# Shaping a minibinder against a Pediococcus acetyltransferase

The target is a GNAT family N-acetyltransferase from Pediococcus, or possibly one domain of it. The site is largely helical, with adjoining loop and strand residues, and mixes nonpolar side chains with polar and charged ones.

Target sequence: MNKFELYHPILTEHFALDWLTHSKVRDIFELRHDPEIAKASDRDIDATIEDTTTYVNQMMRLVMNNEALIWGITDQNTHEFLGTFCIWDFDQAQKSASVRFEILRNQQHKGIMSEVLRRMSIFSFEELGLEKLFATALKNNTIARTLLEQVGFSAVASQTDNQNITLELNRH

The starting minibinder, 68 residues long: MNEEFKRWLRFFLHFAKEHFEDATEEIKELFDEVLEIAIEVIKNPENFPELFEKFQEALEELWGKIMR

Folding the sequences together gives this model.
Amino acid sequence: MNKFELYHPILTEHFALDWLTHSKVRDIFELRHDPEIAKASDRDIDATIEDTTTYVNQMMRLVMNNEALIWGITDQNTHEFLGTFCIWDFDQAQKSASVRFEILRNQQHKGIMSEVLRRMSIFSFEELGLEKLFATALKNNTIARTLLEQVGFSAVASQTDNQNITLELNRH
Amino acid sequence: MNEEFKRWLRFFLHFAKEHFEDATEEIKELFDEVLEIAIEVIKNPENFPELFEKFQEALEELWGKIMR
């Protein structure tokens, strides 16, 4: 899997997934500084704008090294920043990767990530040639779990621990 | 030419296409500086690791200023 830099932009019916460096750092900071989003995603907040700038630079290097894919999600009409989507943890032998995603709190429950996740699952199978996708969520993150199950992900009992559940989606 | 450098250079050229014409004079000077470093990378292959890192850092500073 080479040429990760060429997968920008990707369009859904209503949204665009594009370079994170094309979004305002302050908009990304709003997402990453939000303690409820960070808790749901089991990560630390970005305390400062400089932390978020460092994050964007780190993600850019991963994309350029063909190690991960990350996008900012925007509305096609308003260009408003809505969240991020990431494909990472590639396994060449299993042809698998993991997905990770976040949406601004005021944009949740509007069907945005359902549309994005469906499109990006197709992209993963058809363009990246993957056979399987994984997602790991906190057990108490019922929003993420419900969304993943609605798209077709199923729990993997052997990969579940006390705090986290891993779900998978297989190519057909 | 090194494949990683080509990828970064392609990104820089696309970024410049999107932002250069409407940039302030200060930001246009930063675009020119990044381009000059890219040329030095090409002209000095024996110094590639140091010059390529310099190019990456300059480009990161540039997009951080534009996208703040």

Every structure, gain, loss and tie described here is a computed estimate, not a measurement. Each mutant is made from the baseline, the best design so far, and compared with it. Its mutations carry forward only if it becomes the new baseline.

## Helix 1 and its neighbours

What do R7M in helix 1 and P49D in helix 3 do to the starting design?

The mutant comes out far ahead in the prediction and becomes the baseline. Binder Arg7 lies against the target's Glu5 and Met64 and hydrogen-bonds to the Met64 backbone, whereas Met7 makes nonpolar contact with target Phe4 and Met64. Position 49 has no lasting contact either way, though removing a proline may steady its helix. Neither mutation can be credited alone.

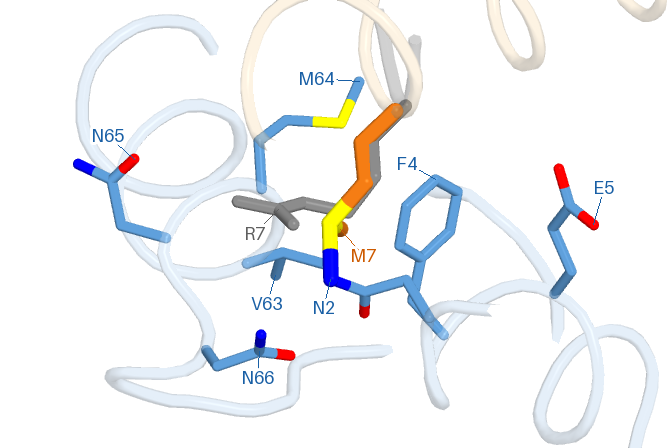
R7M near target Phe4, Glu5 and Met64, with the old side chain gray, the new one orange and target residues blue. Dashes in these pictures mark polar contacts in a single prediction; a bond that most other predictions lack is treated as absent in the text.

What happens with F15Y and E18R, further along helix 1?

They give a better predicted binder and are both kept. Binder Phe15 only grazes target Thr21, but Tyr15, with its added hydroxyl, hydrogen-bonds to that residue's backbone and rests against Thr21 and His22. Binder Arg18, like the glutamate before it, hydrogen-bonds to target His22, and it adds packing there and a salt bridge to target Asp18. A positive charge plausibly suits this acidic neighbour better.

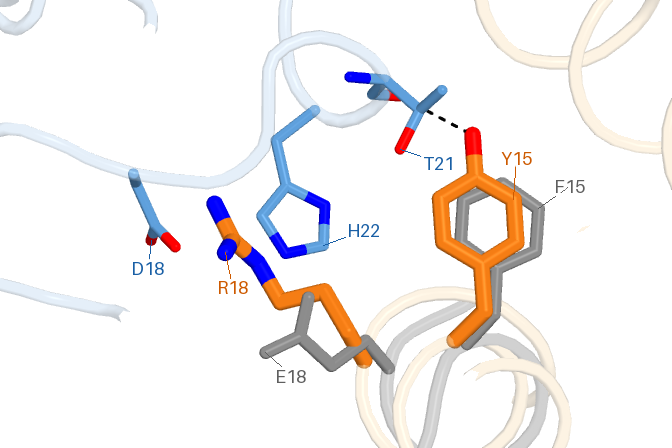
F15Y and E18R beside target Asp18, Thr21 and His22.

How do R10N in helix 1 and Q56Y in helix 3 fare?

The pair is far inferior by the score. In the baseline, binder Arg10 forms a salt bridge with target Glu5, and binder Gln56 leans on target Arg61. The mutant cannot be placed reliably on the target, so the lost charge and the bulkier ring are only possible causes.

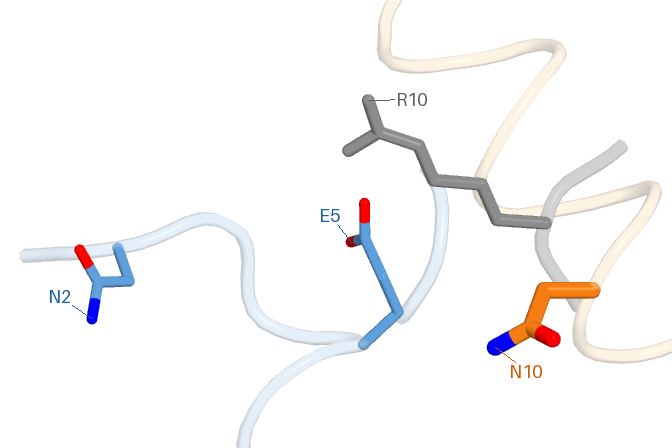
R10N with target Asn2 and Glu5.

And F11S in helix 1, combined with E60R in helix 3?

This mutant is much less likely to bind, by the model, and has no dependable docked position. Binder Phe11 normally nestles among target Trp19, Met60 and Met64, a nonpolar patch that serine could hardly cover. Binder Glu60 touches target Asn57 and pairs with Arg61, which an arginine might repel. Either mutation could be responsible.

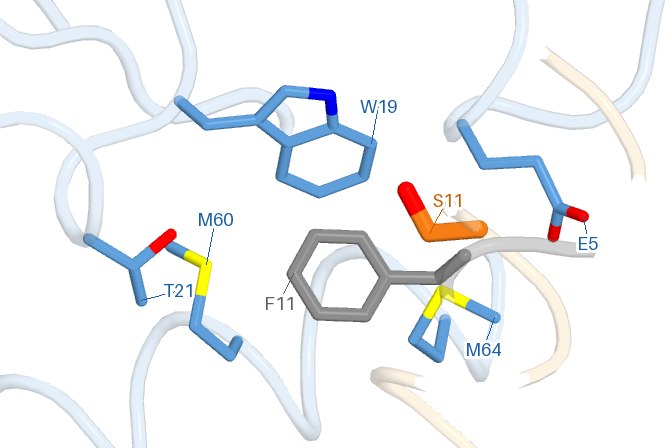
F11S facing target Trp19, Met60 and Met64.

## The ends of the binder

What is the effect of E4T and R68E, at opposite ends of the chain?

The prediction is about level, so the baseline stands. Binder position 4 only brushes target Met64 and Asn65 with either residue. Binder residue 68 hydrogen-bonds to target Lys24 through its own backbone, which may be why reversing its charge is tolerated.

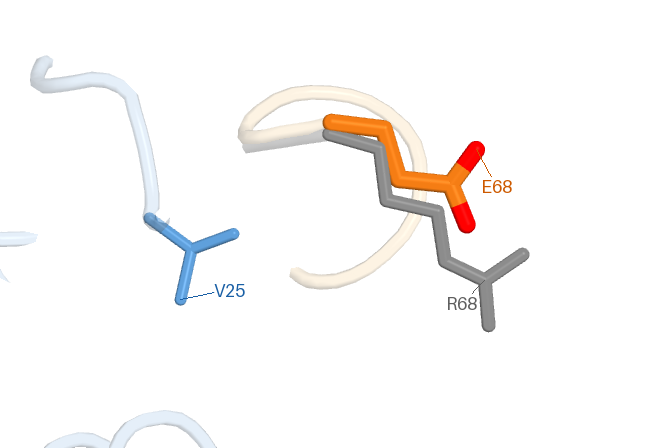
R68E near target Val25.

What comes of M7R together with the loop mutation A23S?

The mutant is superior by the score and becomes the baseline. Binder Arg7 keeps methionine's contact with target Met64, and regains both the contact with Glu5 and the hydrogen bond to the Met64 backbone. Binder Ser23 has no stable contact, though it could influence the loop. The result suggests that the earlier gain need not have come from methionine, but position 7 never changes alone.

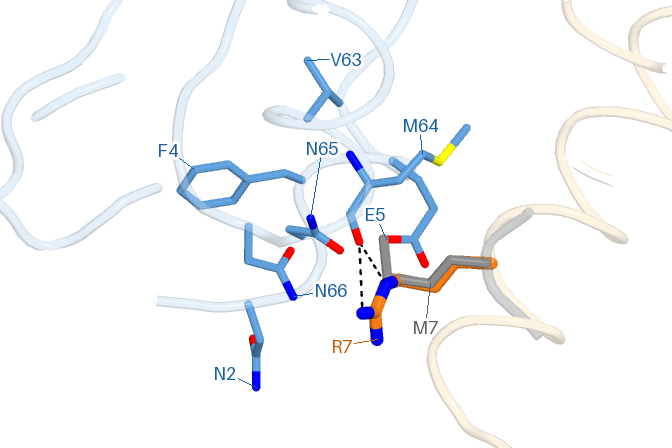
M7R among target Phe4, Glu5, Met64 and Asn65.

How does the design respond to R7D with E60L?

It becomes a far poorer predicted binder. Binder Asp7 finds a salt bridge to target Lys3, but gives up Met64 and brings its negative charge close to Glu5. Binder Leu60 touches target Asn57 and Met60 but cannot pair with Arg61. The new salt bridge apparently does not make up for these changes.

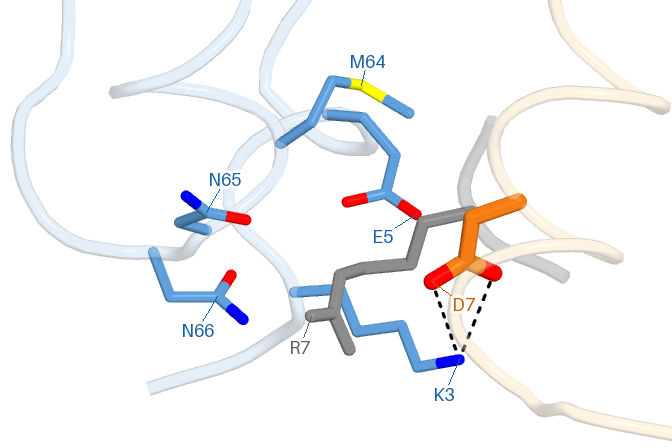
R7D beside target Lys3, Glu5 and Met64.

What about T24S in a loop and I66V near the end of helix 3?

Predicted binding is essentially unchanged, and neither is adopted. Binder position 24 makes no consistent contact before or after. The backbone of binder Ile66 hydrogen-bonds to target Lys24, while Val66 only skims that residue, so this bond appears dispensable.

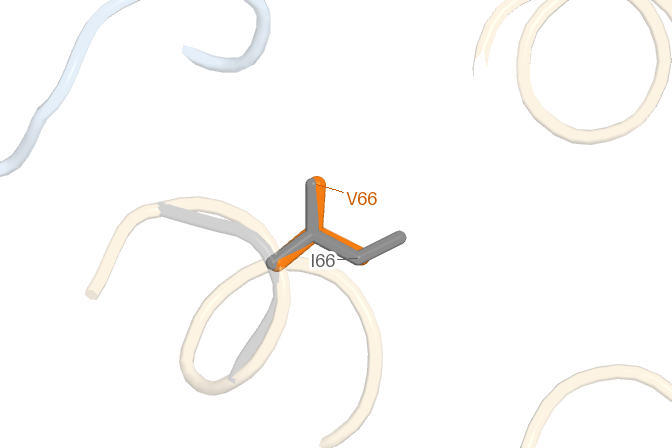
I66V, with no target residue close enough to draw.

## The aromatic side chains

Where do V41T in helix 2 and W63V in helix 3 leave the design?

It falls far behind in the prediction. Binder Trp63 spans target Thr21, Asn57 and Met60 and hydrogen-bonds to Asn57, whereas valine reaches only Thr21. Losing the broad ring is a likely cause, although binder Thr41, away from the interface, might also unsettle the fold.

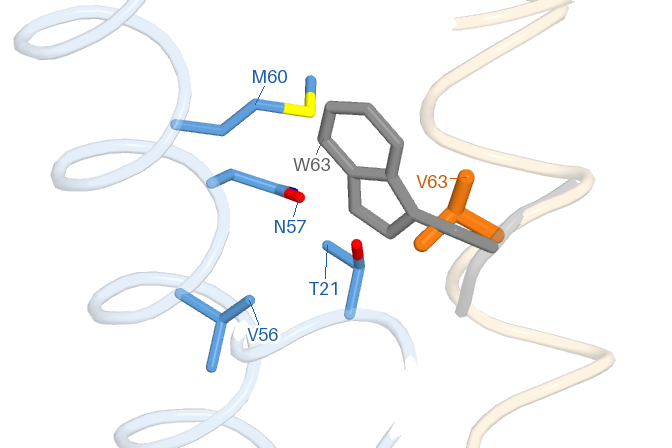
W63V with target Thr21, Val56, Asn57 and Met60.

What if Y15F and R18E restore the starting residues at those positions?

The reversal is predicted to weaken binding greatly. Binder Phe15 cannot hydrogen-bond to the target's Thr21 backbone, and binder Glu18 holds neither Asp18 nor His22 of the target. Binder His19 also loses its hydrogen bond to His22. This supports the tyrosine and arginine as a pair, without separating their contributions.

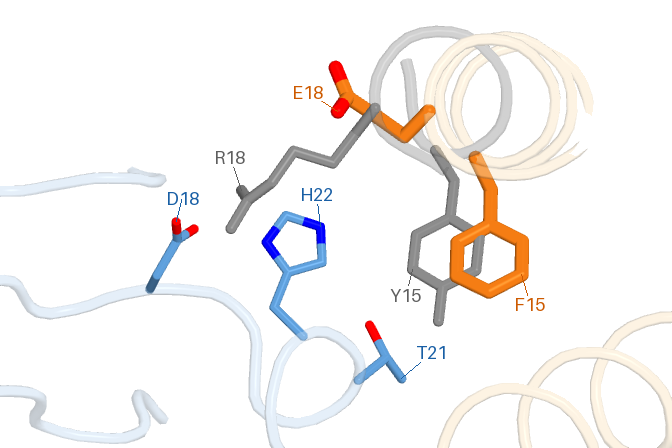
Y15F and R18E beside target Asp18, Thr21 and His22.

How do W8R and E21A, both in helix 1, compare with the baseline?

By the score they are far inferior, and no trustworthy arrangement of the complex emerges. Binder Trp8 ordinarily lies against target Arg61 and Met64, while binder Glu21 has no regular partner on the target. Swapping that ring for a positive charge beside Arg61 may be unfavourable, though E21A could contribute.

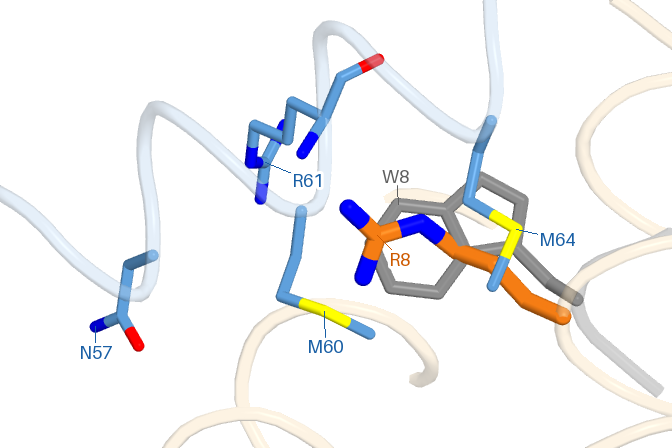
W8R laid onto the earlier design's pose, near target Met60, Arg61 and Met64.

## Helix 3 and its partners in helix 1

What follows from combining R18E with M67Q?

The model rates this mutant much less likely to bind. Binder Glu18 hydrogen-bonds to target His22 but lacks the salt bridge to Asp18. Binder Met67 sits against target Thr21, Val25 and Val56. Gln67 keeps the backbone hydrogen bond with Val25 and adds a bond to the Thr21 backbone, but its side chain leaves the valines for target His22 and Ser23. Lost charge pairing and lost nonpolar packing may both matter.

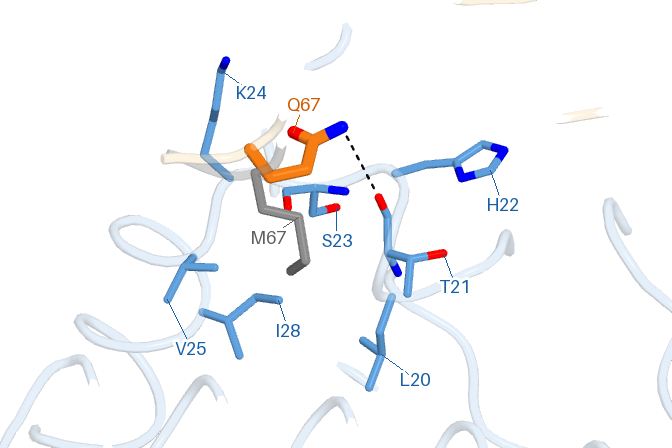
M67Q alongside target Thr21, His22, Ser23 and Val25.

What do E60D and I66L, both in helix 3, change?

They put the design far behind in the prediction. Binder Asp60 still touches target Asn57 and pairs with Arg61. Binder Gln56 slips off Arg61, however, and binder Arg7 comes near the like charge of target Lys3. Binder Leu66 loses the bond to target Lys24, but so does Val66 at no apparent cost. The contacts do not readily explain so large a drop.

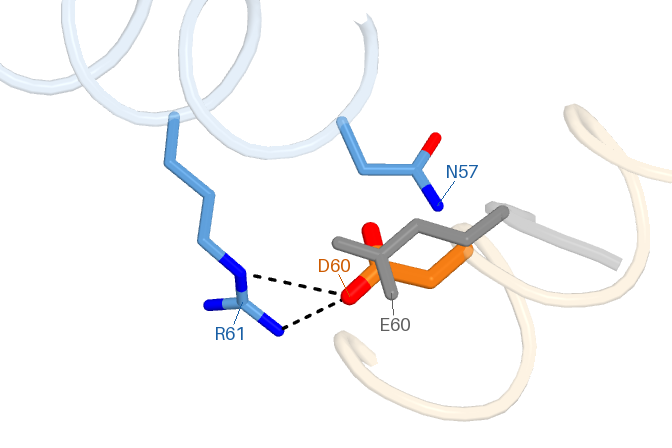
E60D with target Asn57 and Arg61.

How does a mutant carrying R7K and M67T perform?

It is a poorer predicted binder. Binder Lys7 preserves arginine's contacts and adds a salt bridge to target Glu5. Binder Thr67 retains the backbone bond with target Val25 but, like glutamine, no longer packs against Val25 and Val56, and binder Arg68 loses its bond to target Lys24. This points toward M67T as the cause without proving it.

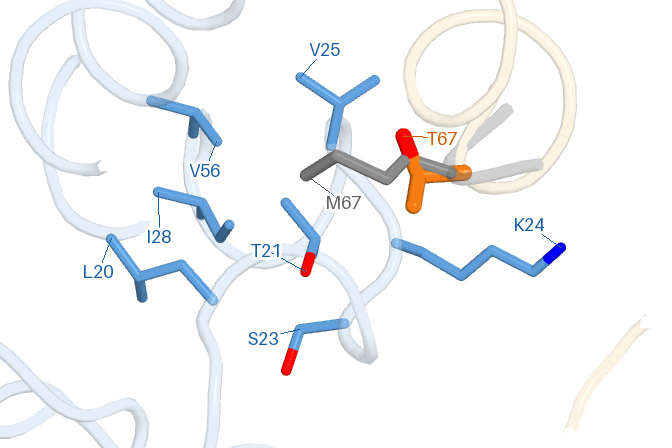
M67T near target Thr21, Lys24, Val25 and Val56.

What is the result of H19N with E60H?

Binding is predicted to weaken sharply, and the mutant's placement is uncertain. In the baseline, binder His19 hydrogen-bonds to target His22, which the shorter asparagine might not reach. Histidine at binder position 60 lacks the negative charge that complements target Arg61, another possible cause.

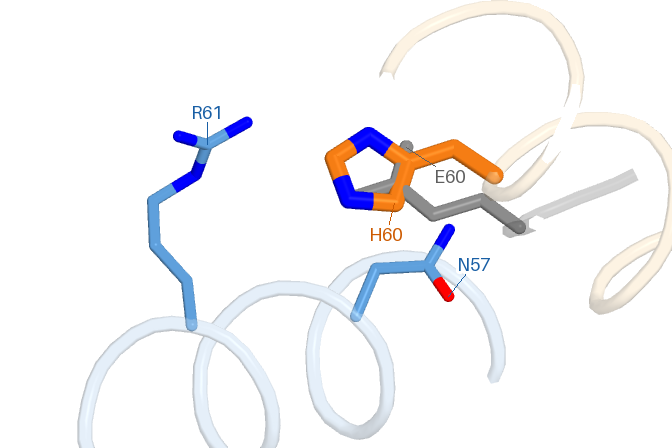
E60H beside target Asn57 and Arg61.

And when F11P accompanies E60Q?

The mutant is far inferior by the score, with no convincing fit to the target. Proline removes the ring that covers target Trp19, Met60 and Met64, and may also kink helix 1. Glutamine has roughly glutamate's shape but cannot form the salt bridge to target Arg61. The two effects cannot be separated.

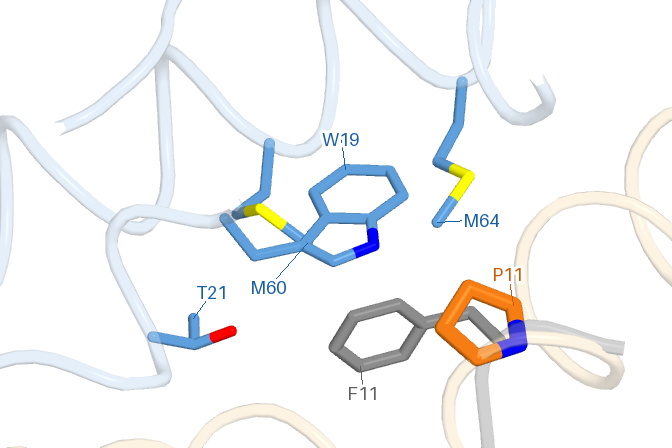
F11P laid onto the earlier design's pose, facing target Trp19, Met60 and Met64.

## The whole interface

The best design overall carries F15Y, E18R, A23S and P49D, with position 7 back to arginine. It comes out far ahead of the start in the prediction, and its interface is modelled with confidence.

Its sequence: MNEEFKRWLRFFLHYAKRHFEDSTEEIKELFDEVLEIAIEVIKNPENFDELFEKFQEALEELWGKIMR

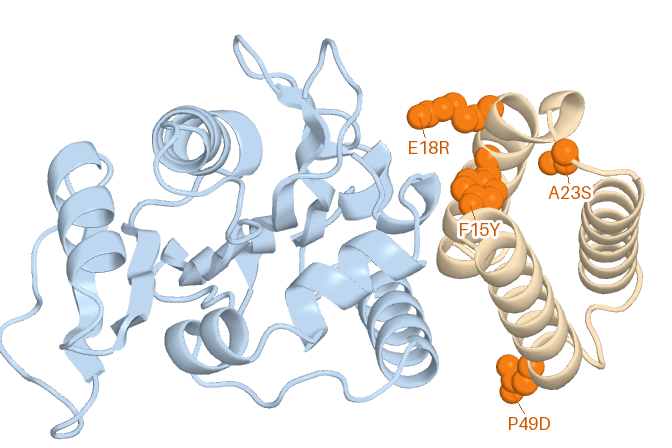
The final complex, with the target pale blue, the binder pale orange and side chains that differ from the start as orange spheres.

What does this target want from a binder?

Because the mutations come in pairs, preferences at single positions are inferences. The predictions favor large aromatic side chains at binder positions 8, 11 and 63, covering the target surface around Trp19, Met60 and Met64. They also favor a long nonpolar side chain at 67, where methionine reaches target Val25 and Val56.

Around that core, they favor matched polar groups. Binder Tyr15 and Arg18 together engage target Asp18, Thr21 and His22, while binder Arg7 reaches target Glu5 and the Met64 backbone. Binder Glu60 pairs with target Arg61, and every mutant that replaces it, even with aspartate, is a far poorer predicted binder. Binder Arg10, His19 and Gln56 are also best retained on this evidence, along with Ser23 and Asp49 outside the interface.

Binder positions 4, 24 and 68 appear to tolerate the substitutions tried, and 66 accepts valine. The predictions argue against shrinking the aromatic core, putting polar residues on the nonpolar patches, placing proline within helix 1, and setting like charges beside target Glu5, Asp18 or Arg61.